A binder for this site faces a mixed chemical problem: aliphatic and aromatic side chains lie beside hydroxyl groups, exposed backbone and basic residues, across both helices and loops. Covering such a surface means displacing water from nonpolar groups without leaving polar ones unpartnered. The target is an ArnR1-like winged helix-turn-helix domain-containing protein from Nitrososphaerota.

Target sequence, possibly one domain of the protein: MRNRQKDEIMRDILYSAQGGAGITKIMFHAYLTHGQAKEYTQLLIKSGLLEQDLETGSLRQFRTTPKGIEYLGAVERMSDMLAIETRRAAKPDDASPLSLL

The starting design is a minibinder of 64 residues that meets the site with its first two helices.

Starting sequence: MPASLSSEDRRQALYAELYRRLREQRGSGLSEEILDEGFEEFDEVWDATGSDEEARRFIARFVR

This is the structural model for those sequences.
């Protein structure tokens, strides 16, 4: 894949924010510019996948919601299907000359 | 700078420097407004120049 799709970026953000993450951690872990991090965090909050913690007197903290955790699980299942599909379709048995037609 | 470091790798490293210096300067007084302004202005300098020297000069001015 030459560049990341939006869903891959959203997954990376949600992974990094599971235990709580400030904007800087999100930028580093998801490899984003500041503008991208602001755009994606707002999208994820609007979608209910991410929330902002209300910590007194501190910088903004983002935390993946239960819905966001469910989203990550769904993405992982879809990704696993693709990997299993590739492996199972190519039965790796070089000791057999492929059924000997 | 090693040839293997991309422009985005260098941007990320300089973000860390800007953030570290802001935390040291302001401690618990660091606001979201200052942080947003700092990163936004940093990106303007970086997008225009791609220069580590110019970015570090900006950081020095901004944190001052």
């Amino acid at each position: 894949m030459r560049n990341r799709q939006k869903d891959e970026i959203m997954r990376d953000i949600l992974y990094s924010a599971q235990g709580g993450a400030g904007i800087t951690k999100i930028m580093f872990h998801a490899y984003l510019t500041h503008g991208q991090a602001k755009e994606y965090t707002q999208l994820l909050i609007k979608s209910g996948l991410l929330e902002q913690d209300l910590e007194t007197g501190s910088l903004r903290q983002f935390r993946t919601t239960p819905k966001g955790i469910e989203y990550l699980g769904a993405v992982e299942r879809m990704s696993d299907m693709l990997a299993i599909e590739t492996r199972r379709a190519a039965k790796p048995d070089d000791a057999s000359p492929l059924s000997l037609l | 700078m090693p040839a293997s470091l991309s422009s985005e790798d260098r941007r990320q490293a300089l973000y860390a420097e800007l953030y570290r210096r802001l935390r040291e300067q302001r401690g618990s007084g660091l606001s979201e407004e200052i942080l947003d302004e700092g990163f936004e202005e940093f990106d303007e300098v970086w997008d225009a120049t791609g220069s580590d020297e110019e970015a570090r000069r900006f950081i020095a001015r901004f944190v001052r």

Each candidate is made from the running best, initially this design, and compared with it. All structures and outcomes described here come from computation, and none has been measured.

## Candidate 1: D43Y

If D43Y is made, binding to the target is likely to be far poorer. Asp43, in the binder's second helix, only grazes target Thr33, His34 and Gly35, and with tyrosine there the binder cannot be placed reliably. This margin of the interface may lack room for a ring, or the lost negative charge may matter.

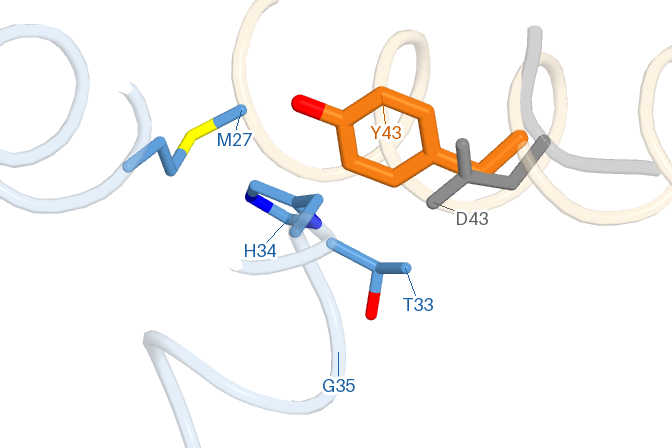
D43Y is overlaid on the earlier pose, with the old side chain in gray, the new one in orange, and target Met27, Thr33, His34 and Gly35 in blue. Each close-up shows one of several predicted models, with close polar atoms joined by dashes; only those that persist from model to model count as bonds in the text.

## Candidate 2: R11L/S28I

With R11L/S28I, predicted binding comes out weaker than for the running best. Arg11 in the binder's first helix rests against target Thr33, whereas binder Ser28 lies in a loop with no persistent target contact. The variant's binding geometry is uncertain. Leucine may suit the threonine less well than a long, polar-tipped arginine does, but the two substitutions cannot be judged separately.

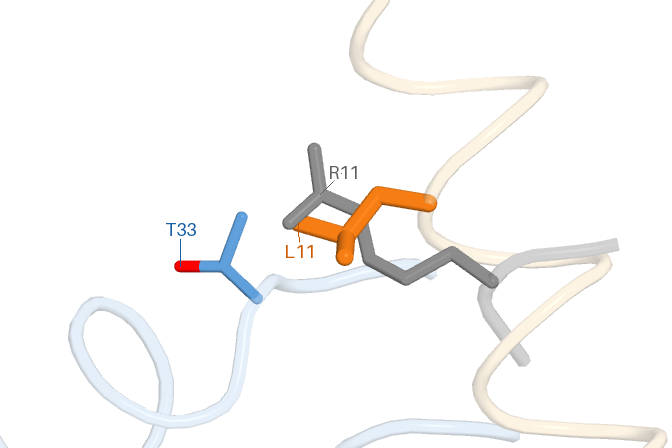
R11L is shown beside target Thr33.

## Candidate 3: E32D/D36F

E32D/D36F is expected to weaken the complex greatly. Both positions are in the binder's second helix. Glu32 lies against target Leu59 and Arg60 and hydrogen-bonds to the Arg60 backbone, while Asp36 hydrogen-bonds to target His34 and forms a salt bridge with Arg60. No dependable complex emerges for the variant. Shortening one acid and removing the other plausibly disrupts this polar network, although the share of each is unknown.

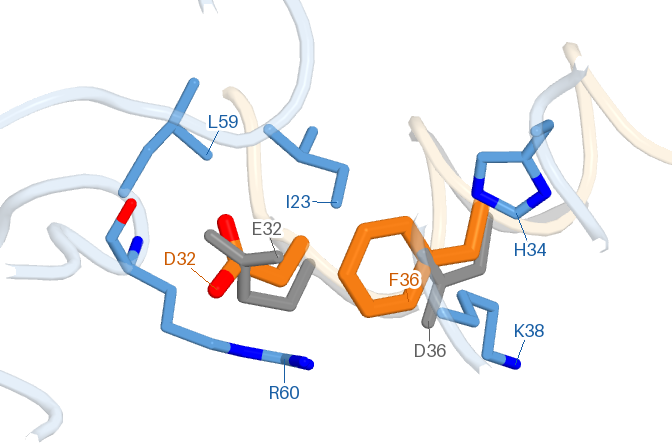
E32D/D36F is overlaid on the earlier pose near target Ile23, His34, Lys38, Leu59 and Arg60.

## Candidate 4: D43F

Benchmarked against the running best, the D43F variant ranks far lower for predicted binding. The light contact of binder Asp43 with target Thr33, His34 and Gly35 again gives way to an unresolved arrangement. Since phenylalanine and tyrosine fare alike, aromatic bulk or loss of the carboxylate is a likelier cause than the tyrosine hydroxyl. The starting design remains the running best.

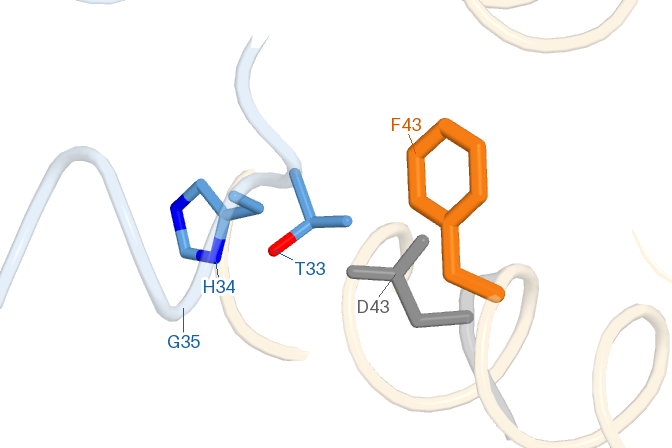
D43F is overlaid on the earlier pose beside target Thr33, His34 and Gly35.

## Candidate 5: S6P/E8Q

The binder is changed by S6P/E8Q, and what follows is a predicted enhancement of binding. Ser6, in the loop before the binder's first helix, brushes target Tyr31, while Pro6 makes no lasting contact. Within that helix, Gln8 leans on Tyr31 as Glu8 does. These contacts do not explain the gain. Proline may stiffen the approach to the helix, or a neutral amide may sit better by the ring, but neither substitution is tested alone. Both are carried forward.

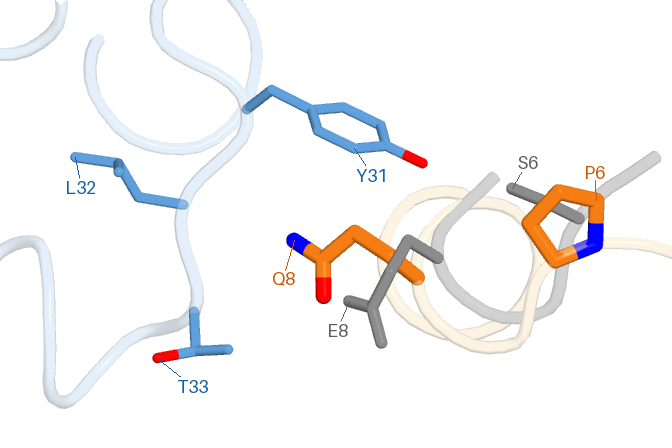
S6P/E8Q is shown with target Tyr31, Leu32 and Thr33.

## Candidate 6: Y15K

If Y15K is made, binding is likely to be much poorer. From the binder's first helix, Tyr15 presses against target Met27, Phe28 and Thr33 and hydrogen-bonds to the backbone of target His34. The lysine variant has no well-defined position on the target. Tyrosine offers a broad nonpolar face with a polar tip, which a flexible cation probably cannot imitate among these largely hydrophobic neighbours.

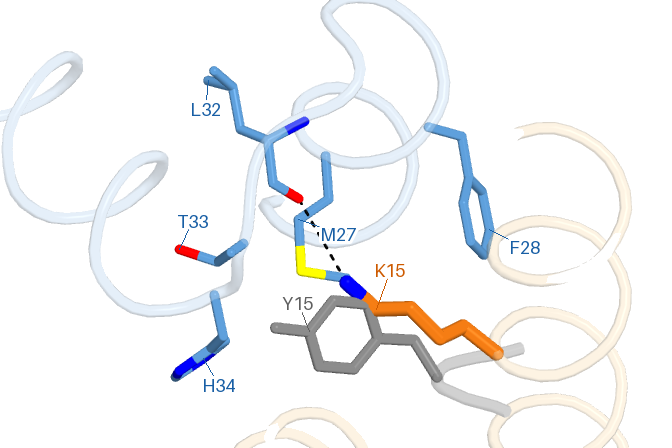
Y15K is shown among target Met27, Phe28, Leu32, Thr33 and His34.

## Candidate 7: S31W

With S31W, computed binding comes out far weaker than for the running best. Ser31, in the loop leading into the binder's second helix, makes only glancing contact with target Leu59, and the tryptophan variant yields no trustworthy complex. So slight a contact hardly accounts for the loss. The indole may crowd the target, or serine may be needed to shape the start of the helix.

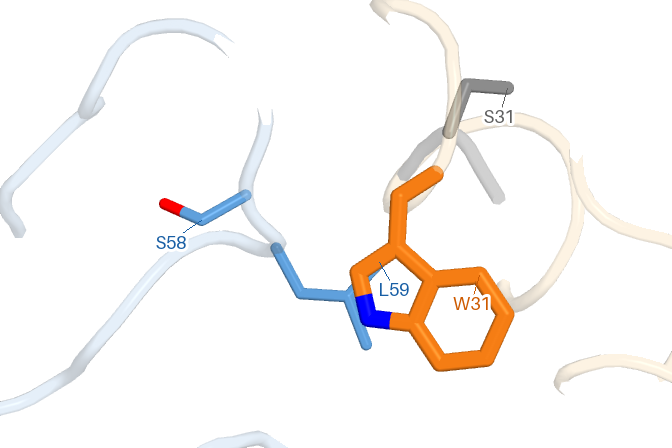
S31W is overlaid on the earlier pose next to target Ser58 and Leu59.

## Candidate 8: F39L

F39L is expected to strengthen the complex with the target. Phe39, in the binder's second helix, contacts target Thr24, Met27 and His34, and leucine retains Met27 and His34. Elsewhere, target Phe28 exchanges its contact with binder Tyr15 for one with binder Gln12. A smaller side chain that is still hydrophobic may let the helices settle more comfortably on the site. F39L joins the running best.

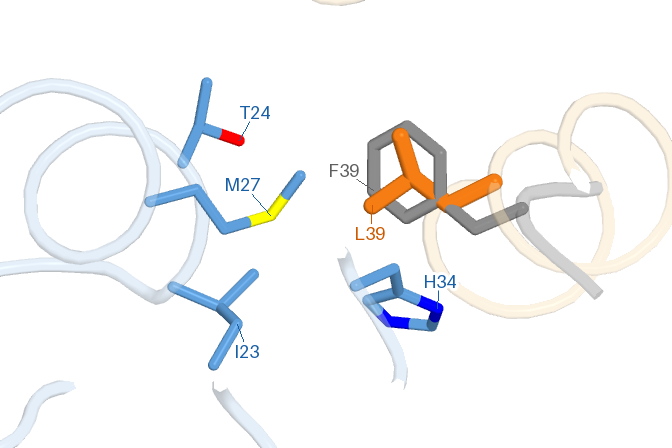
F39L is shown with target Ile23, Thr24, Met27 and His34.

## Candidate 9: L30I

Against the running best, the L30I variant ranks lower for predicted binding. Either isomer at this binder loop position touches target Leu59. In the variant, binder Tyr19 also reaches Leu59, but binder Glu40 loses its salt bridge with target Lys38. Branching closer to the backbone may shift the loop and the helix that follows, at the expense of a distant charge pair. Leu30 is retained.

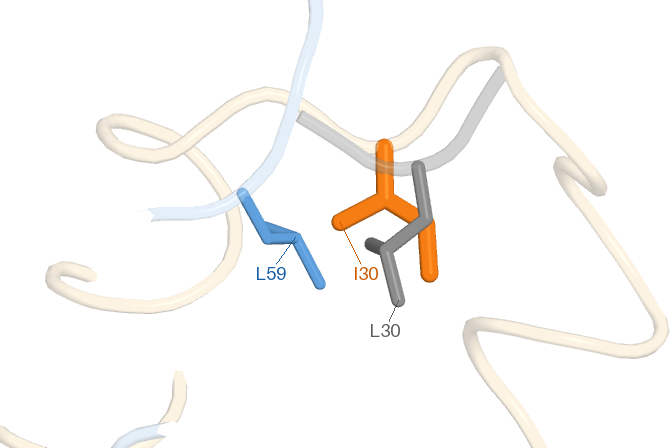
L30I is shown against target Leu59.

## Candidate 10: Q12A

The binder is changed by Q12A, and the predicted consequence is impaired binding. Gln12, in its first helix, lies against target Phe28 and Tyr31 and hydrogen-bonds to the backbone of target Leu32. Alanine keeps the aromatic contacts but cannot make that bond.

The effects spread: binder Asp9 and Tyr15 lose hydrogen bonds to target Tyr31 and His34 respectively, and binder Asp36 loses a salt bridge with target Lys38. New contacts from binder Asp36 and Asp43 to His34 apparently do not compensate. The amide may therefore help hold the helix in register, and Gln12 stays.

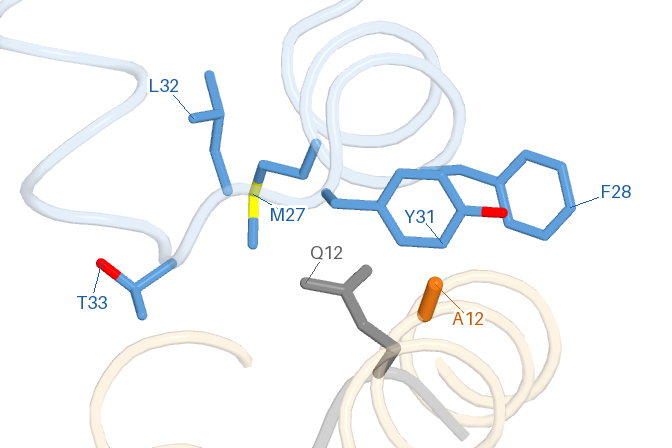
Q12A is shown with target Met27, Phe28, Tyr31, Leu32 and Thr33.

## Candidate 11: L35R

If L35R is made, binding to the target is likely to be far poorer. Leu35, in the binder's second helix, sits against target Leu59. Arginine keeps that contact and reaches target Ile23, but binder Asp36 loses its hydrogen bond to target His34 and its salt bridge with target Lys38, and binder Gln12 parts from target Phe28. A charge between aliphatic side chains is probably costly to desolvate, and it may also divert the neighbouring aspartate.

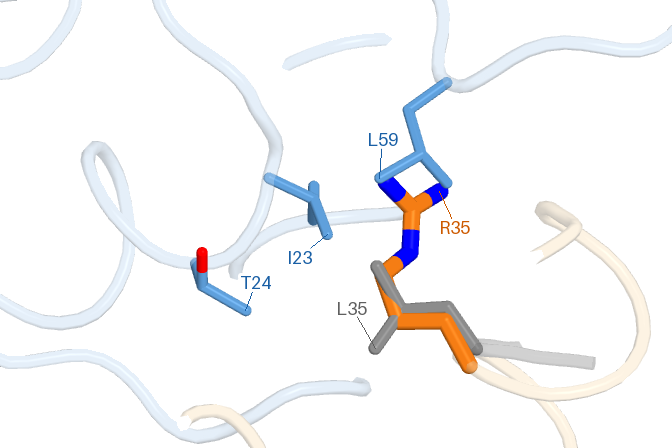
L35R is shown near target Ile23, Thr24 and Leu59.

## Candidate 12: L39V

With L39V, modelled binding comes out much weaker than for the running best. Leu39 extends from the binder's second helix to target Met27 and His34, whereas the valine variant finds no convincing placement. Valine is shorter and less favourable in a helix. Together with the phenylalanine result, this suggests an optimum of size and shape near leucine, which is kept.

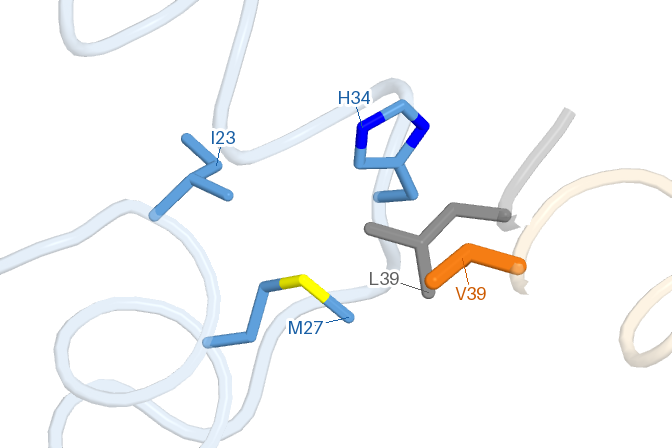
L39V is shown with target Ile23, Met27 and His34.

## Candidate 13: Y19N/L39A

Y19N/L39A is expected to weaken the complex severely. Tyr19 in the binder's first helix covers target Thr24, and Leu39 in its second meets target Met27 and His34. With both shortened, the bound arrangement is indeterminate. Loss of packing surface from both helices is a reasonable explanation, but since valine at position 39 is already damaging, this candidate cannot establish how much Tyr19 matters.

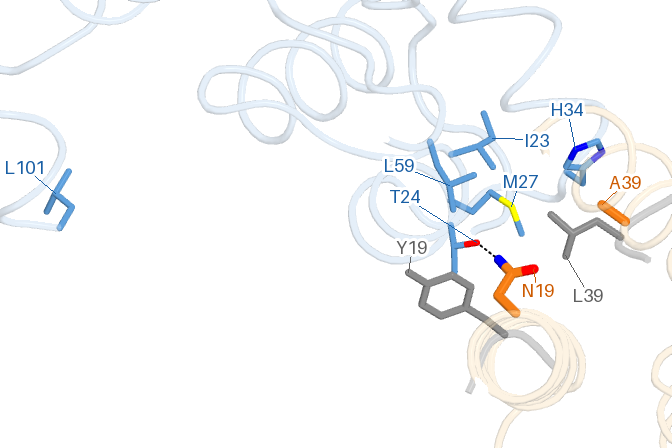
Y19N/L39A is shown with target Ile23, Thr24, Met27, His34, Leu59 and Leu101.

## Candidate 14: E40D

Benchmarked against the running best, the E40D variant ranks higher for predicted binding. Glu40, in the binder's second helix, forms a salt bridge with target Lys38. Aspartate preserves it and adds a hydrogen bond to target His34, although binder Gln12 loses contact with target Phe28. The shorter side chain appears to place its carboxylate where it can serve both partners, with less flexibility to surrender on binding. E40D is carried forward.

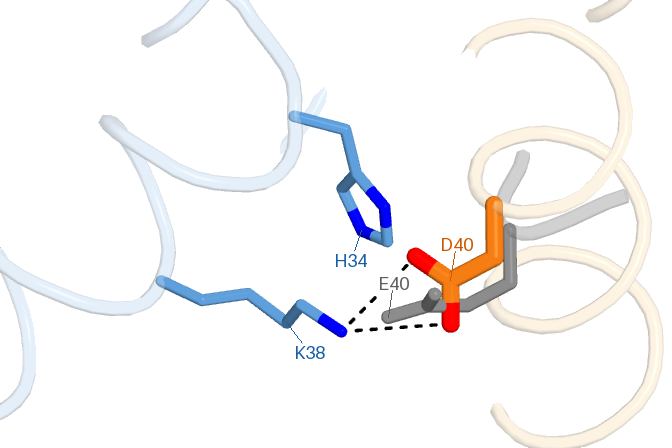
E40D is shown beside target His34 and Lys38.

## Candidate 15: Q12H

The binder is changed by Q12H, with essentially no net effect on predicted binding. Like glutamine, histidine at this first-helix position contacts target Tyr31 and hydrogen-bonds to the backbone of target Leu32. It adds a bond to the target's Met27 backbone and packing against Phe28 and Leu32, while binder Asp9 ceases to pack against Tyr31. The shared Leu32 bond, which alanine lacks, may be what matters most here. The extra contacts bring no evident advantage, so Gln12 remains.

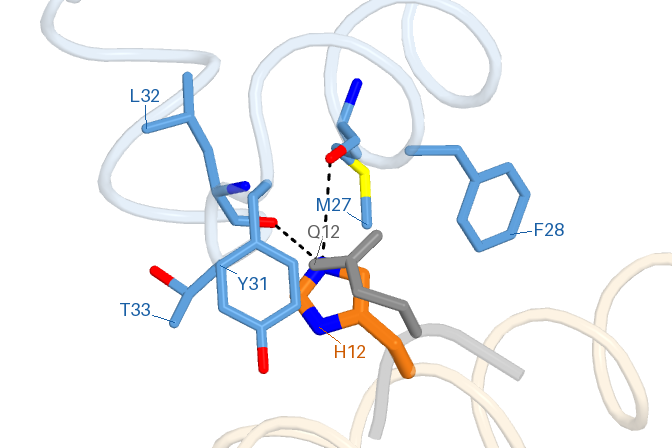
Q12H is shown among target Met27, Phe28, Tyr31, Leu32 and Thr33.

## Candidate 16: D9Q/L35F

If D9Q/L35F is made, binding is likely to be far poorer. Asp9, in the binder's first helix, touches and hydrogen-bonds to target Tyr31, and Leu35, in its second, fits against target Thr24 and Leu59. The variant cannot be positioned with any assurance. Glutamine may misplace the hydrogen bond and phenylalanine may overfill the space available, but their effects are not separable. Neither is adopted.

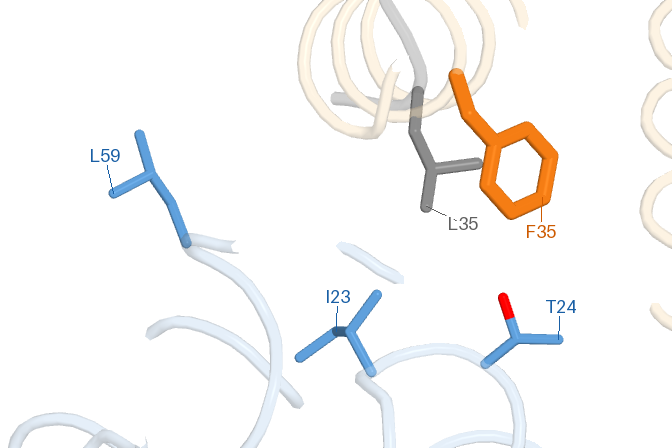
L35F is shown with target Ile23, Thr24 and Leu59.

## The resulting design and the demands of the site

The best design overall carries S6P/E8Q/F39L/E40D. Its predicted binding is far better than that of the starting design, and its interface is modelled with confidence.

Final sequence: MPASLPSQDRRQALYAELYRRLREQRGSGLSEEILDEGLDEFDEVWDATGSDEEARRFIARFVR

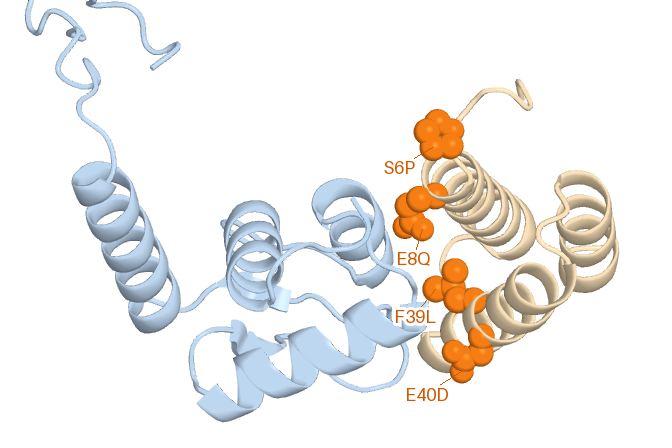
The whole final complex is shown with the target in pale blue, the binder in pale orange, and the side chains that differ from the start as orange spheres.

On the binder's first helix, the predictions favour side chains that combine packing with a hydrogen bond to the target backbone: tyrosine at position 15, directed at target His34, and glutamine or histidine at 12, directed at target Leu32. Binder Asp9, Arg11 and Tyr19 meet target Tyr31, Thr33 and Thr24 respectively, although their individual importance is untested. Binder Pro6 and Gln8 are favoured as a pair.

On the second helix and the loop before it, the predictions favour leucine at binder positions 30, 35 and 39, which together cover target Leu59, Thr24, Met27 and His34. Acidic residues accompany them, with binder Glu32 at target Arg60 and binder Asp36 and Asp40 at target Lys38. The evidence is clearest at position 40, where aspartate outperforms glutamate.

The predictions argue against positive charge at binder positions 15 and 35, aromatic bulk at the peripheral positions 31 and 43, β-branched residues at 30 and 39, and removal of the hydrogen-bonding group at 12. They favour hydrophobic side chains of closely matched size, bordered by polar groups of just the length needed to reach their partners.